# Editing an antibody against a streptococcal DUF3850 protein

The target was a DUF3850 domain-containing protein from Streptococcus.

Target sequence: MKKHDLKCHPQYFEAIKNGLKTFECRYNDRGFQVGDQLILREYDSQLGYSGRVLTKTVTYILSDFIGLTDNFVILSLDENSRK

Starting antibody Fv, numbered sequentially along each chain: VH: EVQLQESGPSLVKPSQTLSLTCSVTGDSITRGTWSWIRKFPGNKLEYMGYINHRGNTDYHPSLKSRISITRDTSKNQYYLQLNSVTTEDTATYYCASLLYGVWGAGTTVTVSS VL: DIVLTQSPATLSVTPGDSVSLSCRASQSIGTSLHWYQQKSHESPRLLIKYVTFLDSGIPSRFSGSGSGTDFTLSINSVETEDFGMYFCQQSKERPLTFGGGTKLEIK

The two are predicted to dock like this:
């Protein structure tokens, strides 16, 4: 299982933290796989990192879908925060 | 819980260097970006600059020639030096993590002869 | 530098009133606008980030709206603990800048 360290804009970070956003849409330059961990670090290009982090496990990957731009994937995230 | 506390002199003479310390507890300063902000008499706030997670700095252009922000990761502290102060540098100085949203209590520095 | 103009400079209200505070940017800043509260003898406290997102522990009577150049902080049914200074701050570009503030005071 790989860990992917990703910058996450604060508005998306808050939505994921609150359970409103349960997915990520990313260019698949990392070779994401089900079971991988996303380490989402809250980051703003002008304010830097806050130090806050969310760790999520990829539970499903939507790829090669007619509505997605090539090489973009949608990653489903688990809701389990106990890990 | 992240907490910040400023310390340093309350009185500095013109032309001297103002030196302040921010002590950070609750997290390592290597995990975020840490700023200095000052509030002038009359309630005007000015962003001064930051030191980021790697130790790189960014300064307000009007202060760039006389400001220095440094850190000591072993003490979990970061520092402000402001050279060649004038009475116009009289202000309350805050350390802060702007994106995290936590500020120190502030320390008032008067520049006077 | 992006100038943030807050109005009014002072707003006198009775507890229970609902109020709106304005912040206007000199150029478009999208949604990179944040609101702070500063009570007497206290440090600034983050209320709202990116226009609409309440910071942790901030009461739901606070809300924000706007985009581009015109932004509003709203307080529904002002409580006695809400009196103090309110600042907006932009993070669209450096140098980061603050508004001049609005003083919310008891009538």
């Amino acid at each position: 299982m790989k860990k992917h360290d990703l910058k996450c804009h604060p508005q998306y970070f808050e939505a994921i933290k609150n359970g409103l956003k349960t997915f990520e849409c990313r260019y698949n330059d990392r070779g994401f796989q089900v079971g991988d961990q996303l380490i989402l670090r809250e980051y703003d290009s002008q304010l830097g990192y806050s130090g806050r982090v969310l760790t999520k496990t990829v539970t499903y990957i939507l790829s090669d879908f007619i509505g997605l731009t090539d090489n973009f994937v949608i990653l489903s995230l688990d809701e389990n925060s106990r890990k | 819980e992240v907490q910040l506390q400023e310390s340093g002199p309350s009185l500095v003479k013109p032309s001297q260097t103002l030196s302040l310390t921010c002590s950070v507890t609750g997290d390592s300063i290597t995990r975020g970006t840490w700023s200095w902000i000052r509030k002038f008499p009359g309630n005007k706030l000015e962003y001064m600059g930051y030191i980021n997670h790697r130790g790189n700095t960014d300064y307000h252009p009007s202060l760039k020639s006389r400001i220095s922000i440094t850190r000591d990761t072993s003490k979990n502290q970061y520092y402000l030096q402001l050279n060649s102060v004038t009475t116009e540098d009289t202000a309350t100085y805050y350390c802060a993590s702007l994106l995290y949203g936590v500020w120190g209590a502030g320390t008032t520095v008067t520049v006077s002869s | 530098d992006i100038v943030l103009t807050q109005s009014p400079a002072t707003l006198s209200v009775t507890p229970g009133d609902s109020v709106s505070l304005s912040c206007r940017a000199s150029q478009s800043i999208g949604t990179s606008l944040h609101w702070y509260q500063q009570k007497s003898h206290e440090s600034p406290r983050l209320l709202i980030k990116y226009v609409t997102f309440l910071d942790s522990g901030i009461p739901s009577r606070f809300s924000g709206s706007g985009s581009g150049t015109d932004f509003t902080l709203s307080i529904n049914s002002v409580e006695t603990e809400d009196f103090g200074m309110y600042f907006c701050q932009q993070s669209k570009e450096r140098p980061l800048t603050f508004g001049g503030g609005t003083k919310l005071e008891i009538k």

All structures were computed rather than measured, as was every judgment of whether an edit strengthened, weakened or preserved binding.

## The CDR3 loops around target Q46 and L47

The first mutant was heavy-chain L98->F + light-chain K92->W. L98 in CDR-H3 had rested against target L47, while K92 in CDR-L3 only grazed target Q46. Given these edits, the mutant was expected to bind less well than the starting design, which remained the working design. It could not be placed reliably on the target. Two larger aromatic side chains may have crowded the site, but neither could be blamed individually.

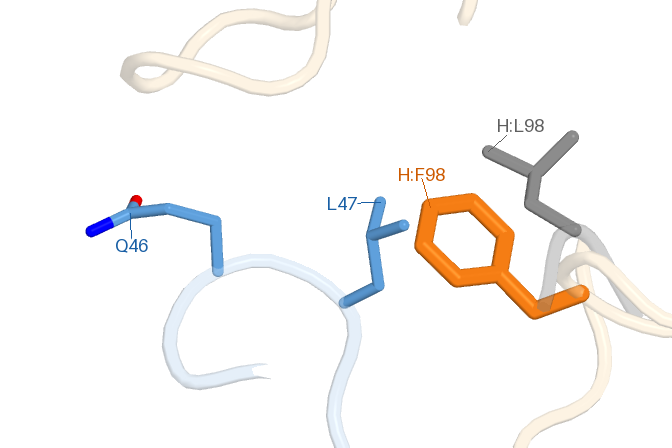
Heavy-chain L98->F near target Q46 and L47, with the old side chain in gray, the new one in orange and target residues in blue. Here and below, any dashes link polar atoms that lie close in one sampled model; the text goes by what most predictions agree on, which may be fewer bonds.

Light-chain K92->T changed that lysine alone, at the edge of target Q46. The bottom line was no real change in predicted binding, and the edit was not kept. Threonine brushed Q46 just as lightly, suggesting that lysine's length and charge had contributed little.

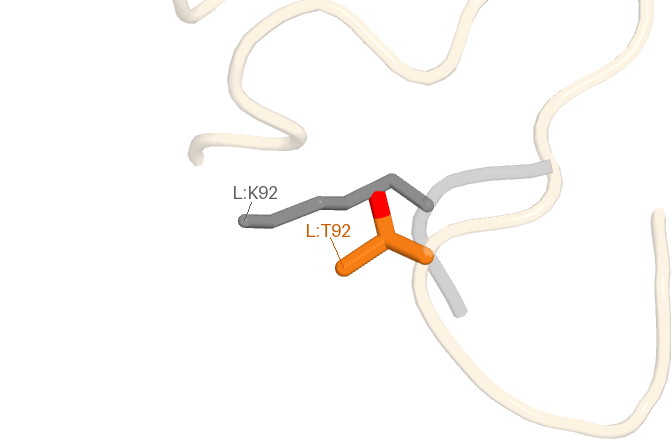
Light-chain K92->T, with no target residue close enough to be drawn.

Light-chain Q89->W replaced a CDR-L3 glutamine that just reached target L47. The computed consequence was a loss of binding, so Q89 stayed. Tryptophan did settle against L47, but heavy-chain L98 lost its hold on that residue, heavy-chain L99 left target Y43, and light-chain R94 lost a hydrogen bond to the target S45 backbone. The large ring probably made room for itself at its neighbors' expense.

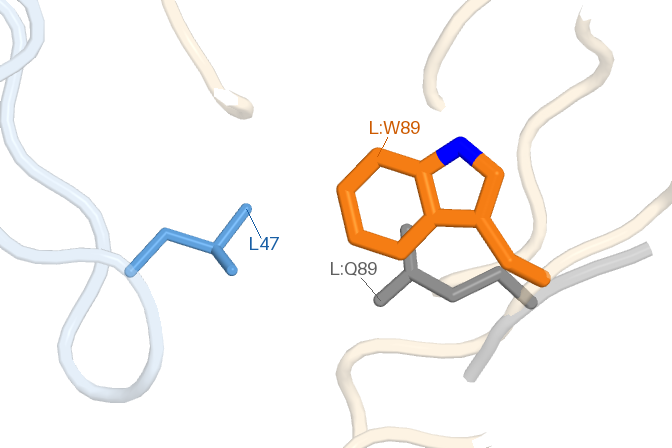
Light-chain Q89->W beside target L47.

## CDR-H1 beside target S50

Heavy-chain G32->A added a methyl group where glycine had skimmed target Y49, S50 and G51. Its predicted effect on binding was favorable, and this mutant became the working design. Alanine sat against S50, while heavy-chain L99 gained contact with target D44 and light-chain K49 stopped packing against target E14. The methyl plausibly filled a small gap, and alanine's more restricted backbone may also have steadied the loop.

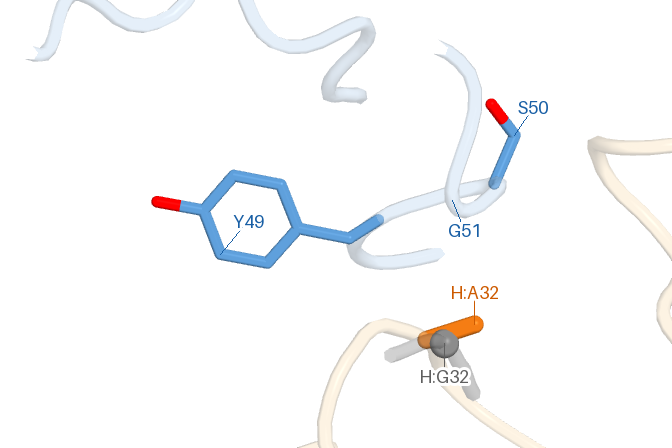
Heavy-chain G32->A beside target Y49, S50 and G51.

## CDR-L2, CDR-H3 and the target helix

Light-chain F53->M altered a CDR-L2 residue whose ring lay against Q11 in a target helix. The resulting complex was predicted to be tighter than that of the working design, and the edit was carried forward. Methionine reached both Q11 and E14 of the target, although light-chain K49 lost its salt bridge to E14. A flexible side chain may have followed the helix surface better than a rigid ring.

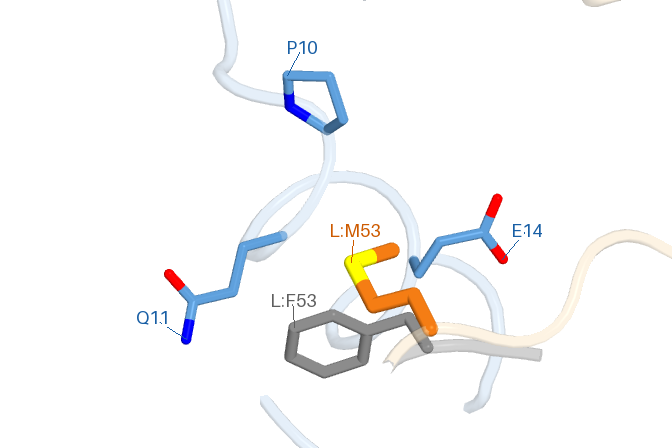
Light-chain F53->M beside target P10, Q11 and E14.

Next came heavy-chain Y100->R + light-chain Y50->F. Y100 had leaned on target S50 and R52, while the light-chain tyrosine had touched target H9 and P10 and hydrogen-bonded to D44. With both edits, the mutant was expected to surpass the working design in binding, and it took over that role.

R100 kept the tyrosine's two partners. F50, lacking a hydroxyl, lay against target P10 and D44, and light-chain M53 now reached P10 too. Light-chain R94 lost its hydrogen bonds to target S45 and Q46, and heavy-chain L99 let go of D44. Better nonpolar coverage of the proline could have helped, but the contacts did not clearly explain the gain, and neither edit was tested alone.

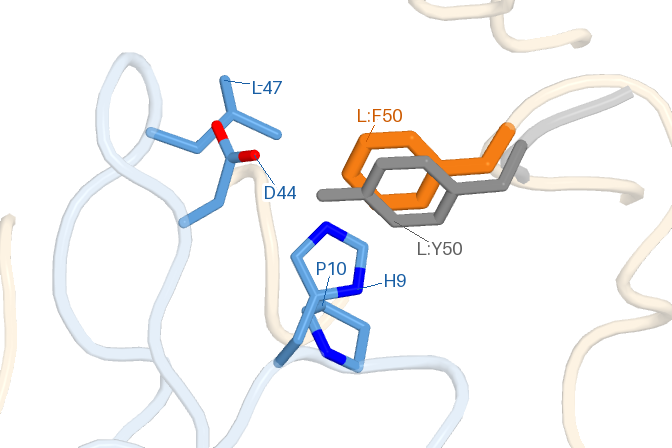
Light-chain Y50->F with target H9, P10, D44 and L47.

## The heavy-chain rim and the base of CDR-H3

Heavy-chain R31->S shortened a CDR-H1 residue that by then made only glancing contact with target Y49 and G51. Predicted binding came out about the same, and R31 stayed. Serine made the same faint contacts. In the starting design this position had hydrogen-bonded to G51 through its backbone, which also suggested a minor role for the side chain.

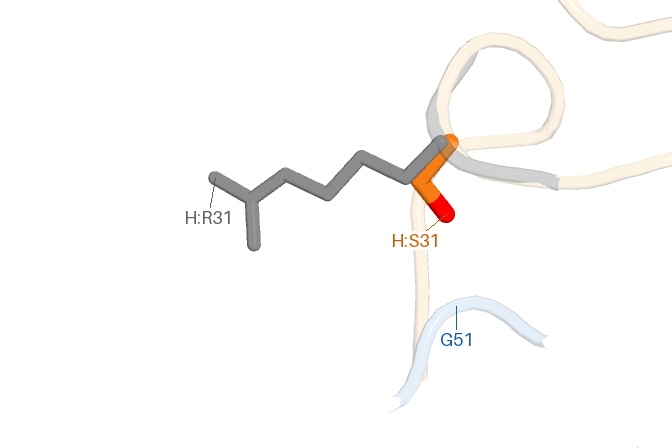
Heavy-chain R31->S near target G51.

Heavy-chain D58->N removed a negative charge from a CDR-H2 position with no consistent target contact. It made no appreciable difference to modelled binding and was left out. Asparagine found no steady partner either, so the charge probably lay too far away to matter.

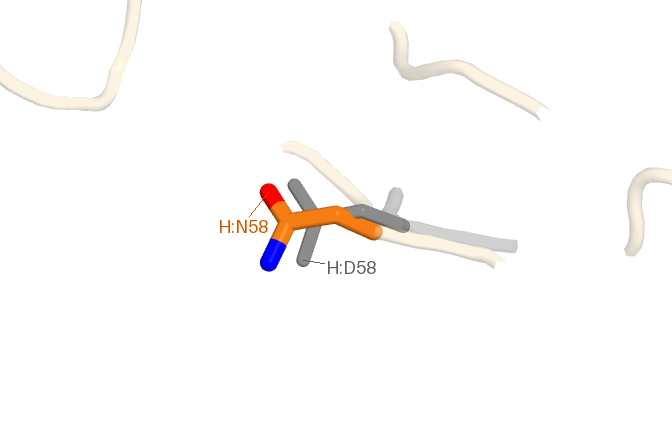
Heavy-chain D58->N, with no target residue near enough to appear.

Heavy-chain S97->P put proline at the base of CDR-H3, where serine had lightly touched target S50. The computed effect was unfavorable for binding, and the edit was dropped. Proline made no lasting target contact, and heavy-chain R100 traded its packing against S50 for a hydrogen bond to that residue's backbone. Proline restricts backbone geometry and lacks an amide hydrogen, so it may have distorted the loop carrying L98, L99 and R100.

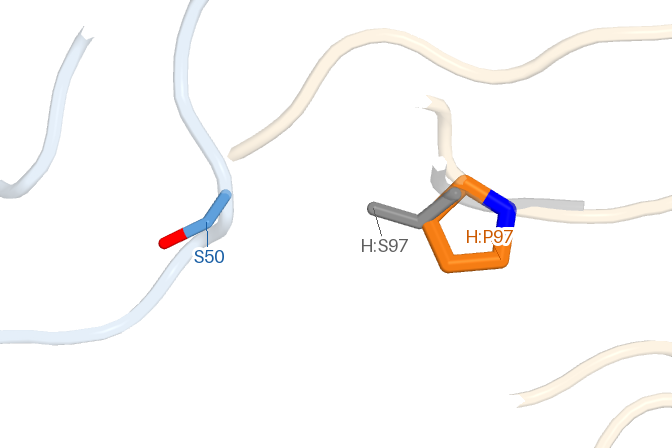
Heavy-chain S97->P near target S50.

## The edges of both chains

Light-chain K92->R offered a different positive side chain at the position grazing target Q46. The complex was predicted to be about as tight as that of the working design, which kept its lysine. Arginine likewise only skirted Q46. Together with the threonine result, this suggested a peripheral position with little to grip.

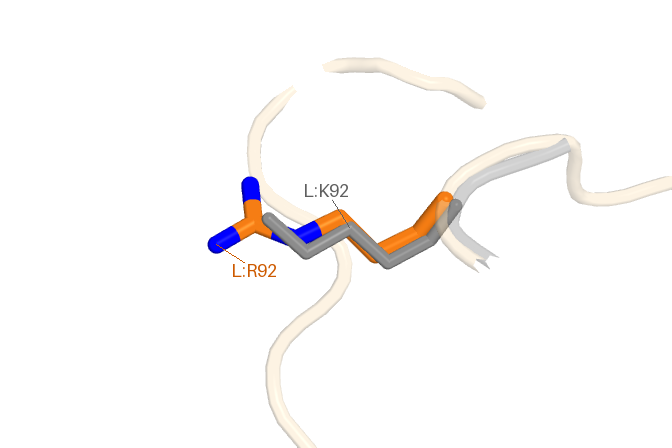
Light-chain K92->R, with no target residue within drawing distance.

Heavy-chain R31->S + D58->N combined two earlier edits, one at a residue brushing target Y49 and G51 and one with no stable contact. Given both, the mutant was expected to roughly equal the working design in binding, and it was not adopted. The contacts were unchanged, with no sign that these peripheral edits helped each other.

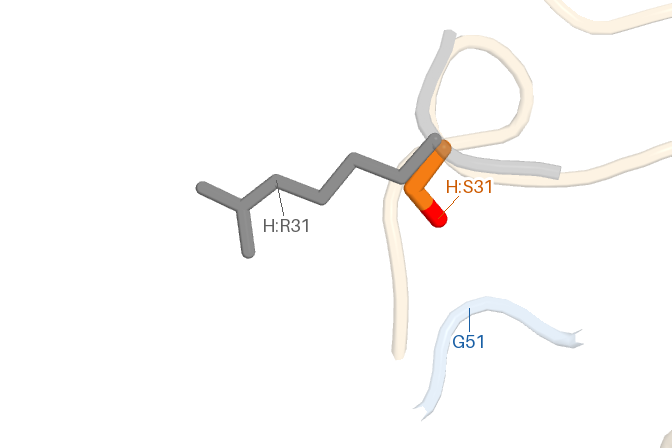
Heavy-chain R31->S in the double mutant, near target G51.

Light-chain L96->V trimmed a CDR-L3 leucine that had packed against target L47 at the start but now only grazed it. Predicted binding was essentially unaffected, and leucine stayed. Valine kept the slight contact, and heavy-chain L99 picked up target D44. With heavy-chain L98 and L99 and light-chain S91 already surrounding L47, the extra carbon was probably dispensable.

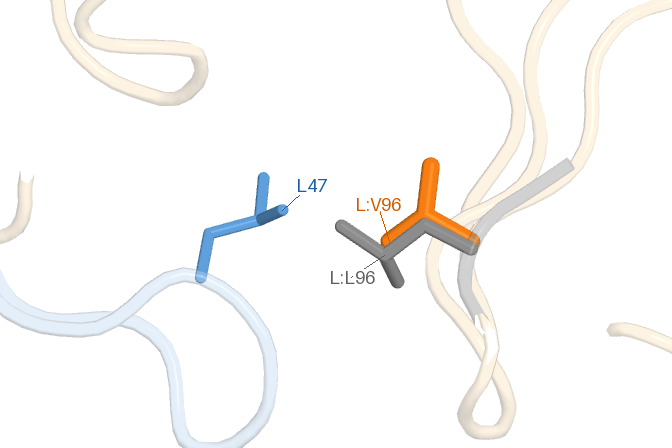
Light-chain L96->V near target L47.

## CDR-H1 and CDR-H3 along target L47 to R52

Heavy-chain A32->G removed the methyl that rested on target S50. The modelled consequence was weaker binding, so alanine was retained. Glycine only brushed target Y49, and a new hydrogen bond from heavy-chain R100 to the S50 backbone apparently did not compensate. The reversal supported the value of that methyl even after the other accepted edits.

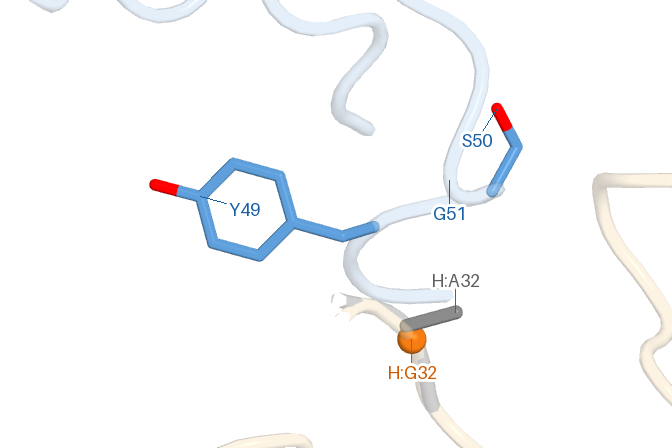
Heavy-chain A32->G beside target Y49, S50 and G51.

Heavy-chain D27->L + L98->V changed an aspartate at the fringe of target G51 and the leucine lying against target L47. The computed effect on binding was neutral, and neither edit was kept. L27 only skimmed target S50 and G51, V98 still pressed against L47, and heavy-chain R100 hydrogen-bonded to the S50 backbone. A smaller aliphatic residue seemed adequate at position 98, though the two edits could have offset each other.

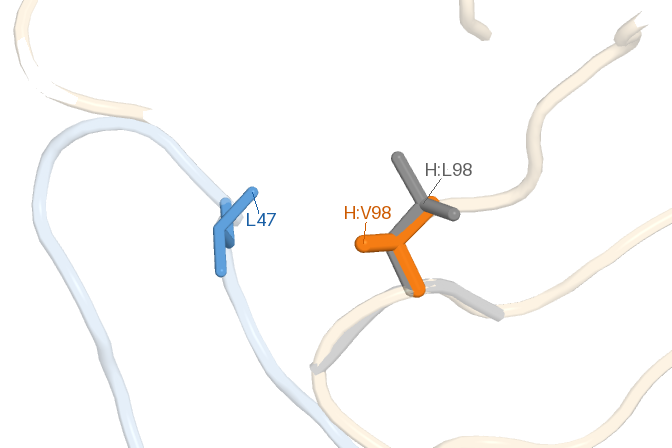
Heavy-chain L98->V beside target L47.

Heavy-chain A32->V + R100->K changed two residues that met target S50, with the arginine also lying along target R52. This complex was predicted to be less tight than that of the working design and was set aside. Valine still touched S50. Lysine packed against S50 and hydrogen-bonded to its backbone, but lost R52. Heavy-chain T33 gained contacts with target G48 and Y49, and light-chain F50 with target H9. Valine's branching or the lost R52 contact might have been costly, but the pair could not be separated.

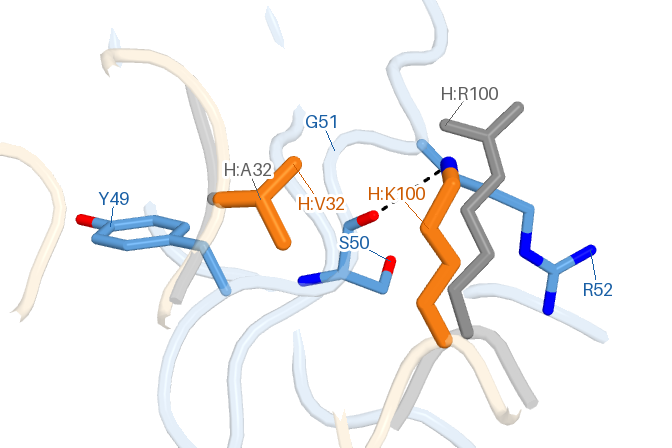
Heavy-chain A32->V + R100->K with target Y49, S50, G51 and R52.

Heavy-chain L99->E + R100->E placed two acids in CDR-H3. L99 had nestled among target P10, E42, Y43, L47 and S50, and R100 had lain against S50 and R52. Given these edits, predicted binding fell far short of the working design, and both were rejected. No dependable bound arrangement emerged. Burying a carboxylate among nonpolar groups and beside target E42 would likely be expensive, although the edit at position 100 may have shared the blame.

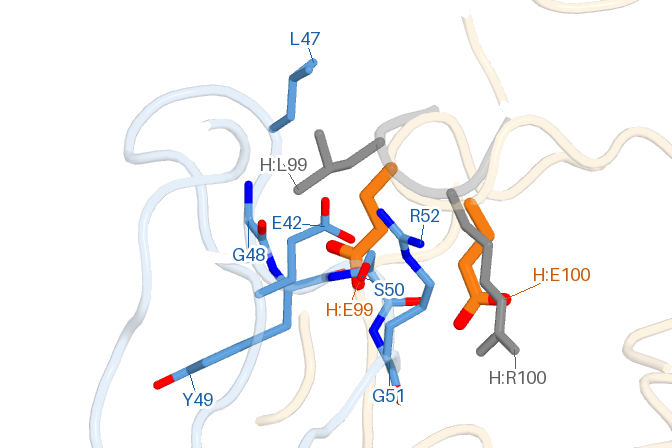
Heavy-chain L99->E + R100->E laid onto the working design's pose, with target E42 and L47 through R52.

## CDR-L3 beside target S45 and Q46

Light-chain R94->L replaced an arginine that had once hydrogen-bonded to target S45 and Q46 but now merely brushed them. The result was about the same predicted binding, and R94 stayed. Leucine grazed Q46, while heavy-chain L99 gained target D44 and light-chain L96 closed up on target L47. With its hydrogen bonds already gone, arginine presumably had little left to lose.

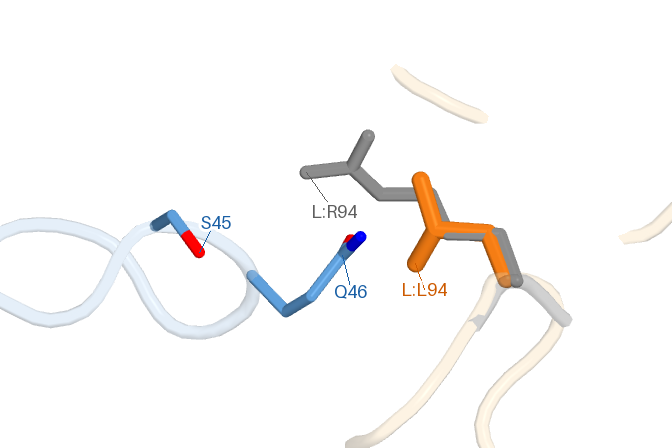
Light-chain R94->L near target S45 and Q46.

## What this target wants from a binder

The best design carried heavy-chain G32->A + Y100->R and light-chain Y50->F + F53->M. It was predicted to bind far better than the starting antibody, though its modelled interface was only moderately certain.

Final sequence: VH: EVQLQESGPSLVKPSQTLSLTCSVTGDSITRATWSWIRKFPGNKLEYMGYINHRGNTDYHPSLKSRISITRDTSKNQYYLQLNSVTTEDTATYYCASLLRGVWGAGTTVTVSS VL: DIVLTQSPATLSVTPGDSVSLSCRASQSIGTSLHWYQQKSHESPRLLIKFVTMLDSGIPSRFSGSGSGTDFTLSINSVETEDFGMYFCQQSKERPLTFGGGTKLEIK

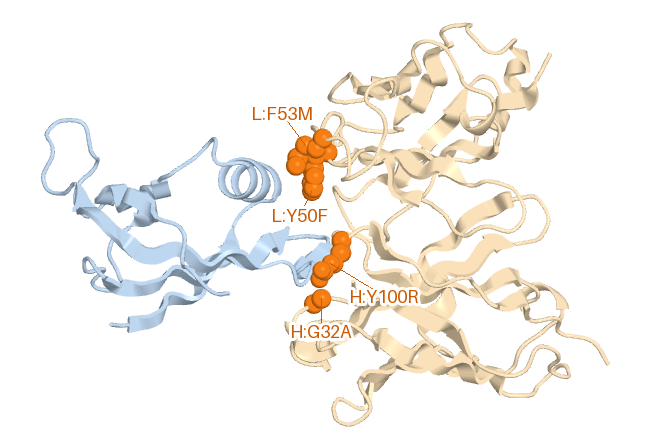
The whole final complex, with the target in pale blue, the binder in pale orange and side chains that differ from the start as orange spheres.

The predictions favored an aliphatic center. Heavy-chain L99 had the broadest reach, touching target P10, E42, Y43, L47 and S50, while heavy-chain L98 and the small light-chain S91 also enclosed L47. Valine appeared tolerable at heavy-chain 98.

Along target Y49 to R52, they favored alanine over glycine at heavy-chain 32. Heavy-chain T33 supplied a backbone hydrogen bond to Y49, H53 packed against that tyrosine, and R100 lay along S50 and R52.

At the target helix, they favored flexible methionine at light-chain 53, covering P10, Q11 and E14, with light-chain F50 against P10 and D44. F50 and heavy-chain R100 were supported only as a pair. Light-chain K49 formed salt bridges to target E14 and E42 in the final model, despite sitting near the like-charged R52.

The substitutions tried singly at heavy-chain 31 and 58 and light-chain 92, 94 and 96 changed little. The predictions argued against tryptophan at light-chain 89, proline at heavy-chain 97, and three pairs: heavy-chain F98 with light-chain W92, heavy-chain V32 with K100, and above all glutamates at heavy-chain 99 and 100.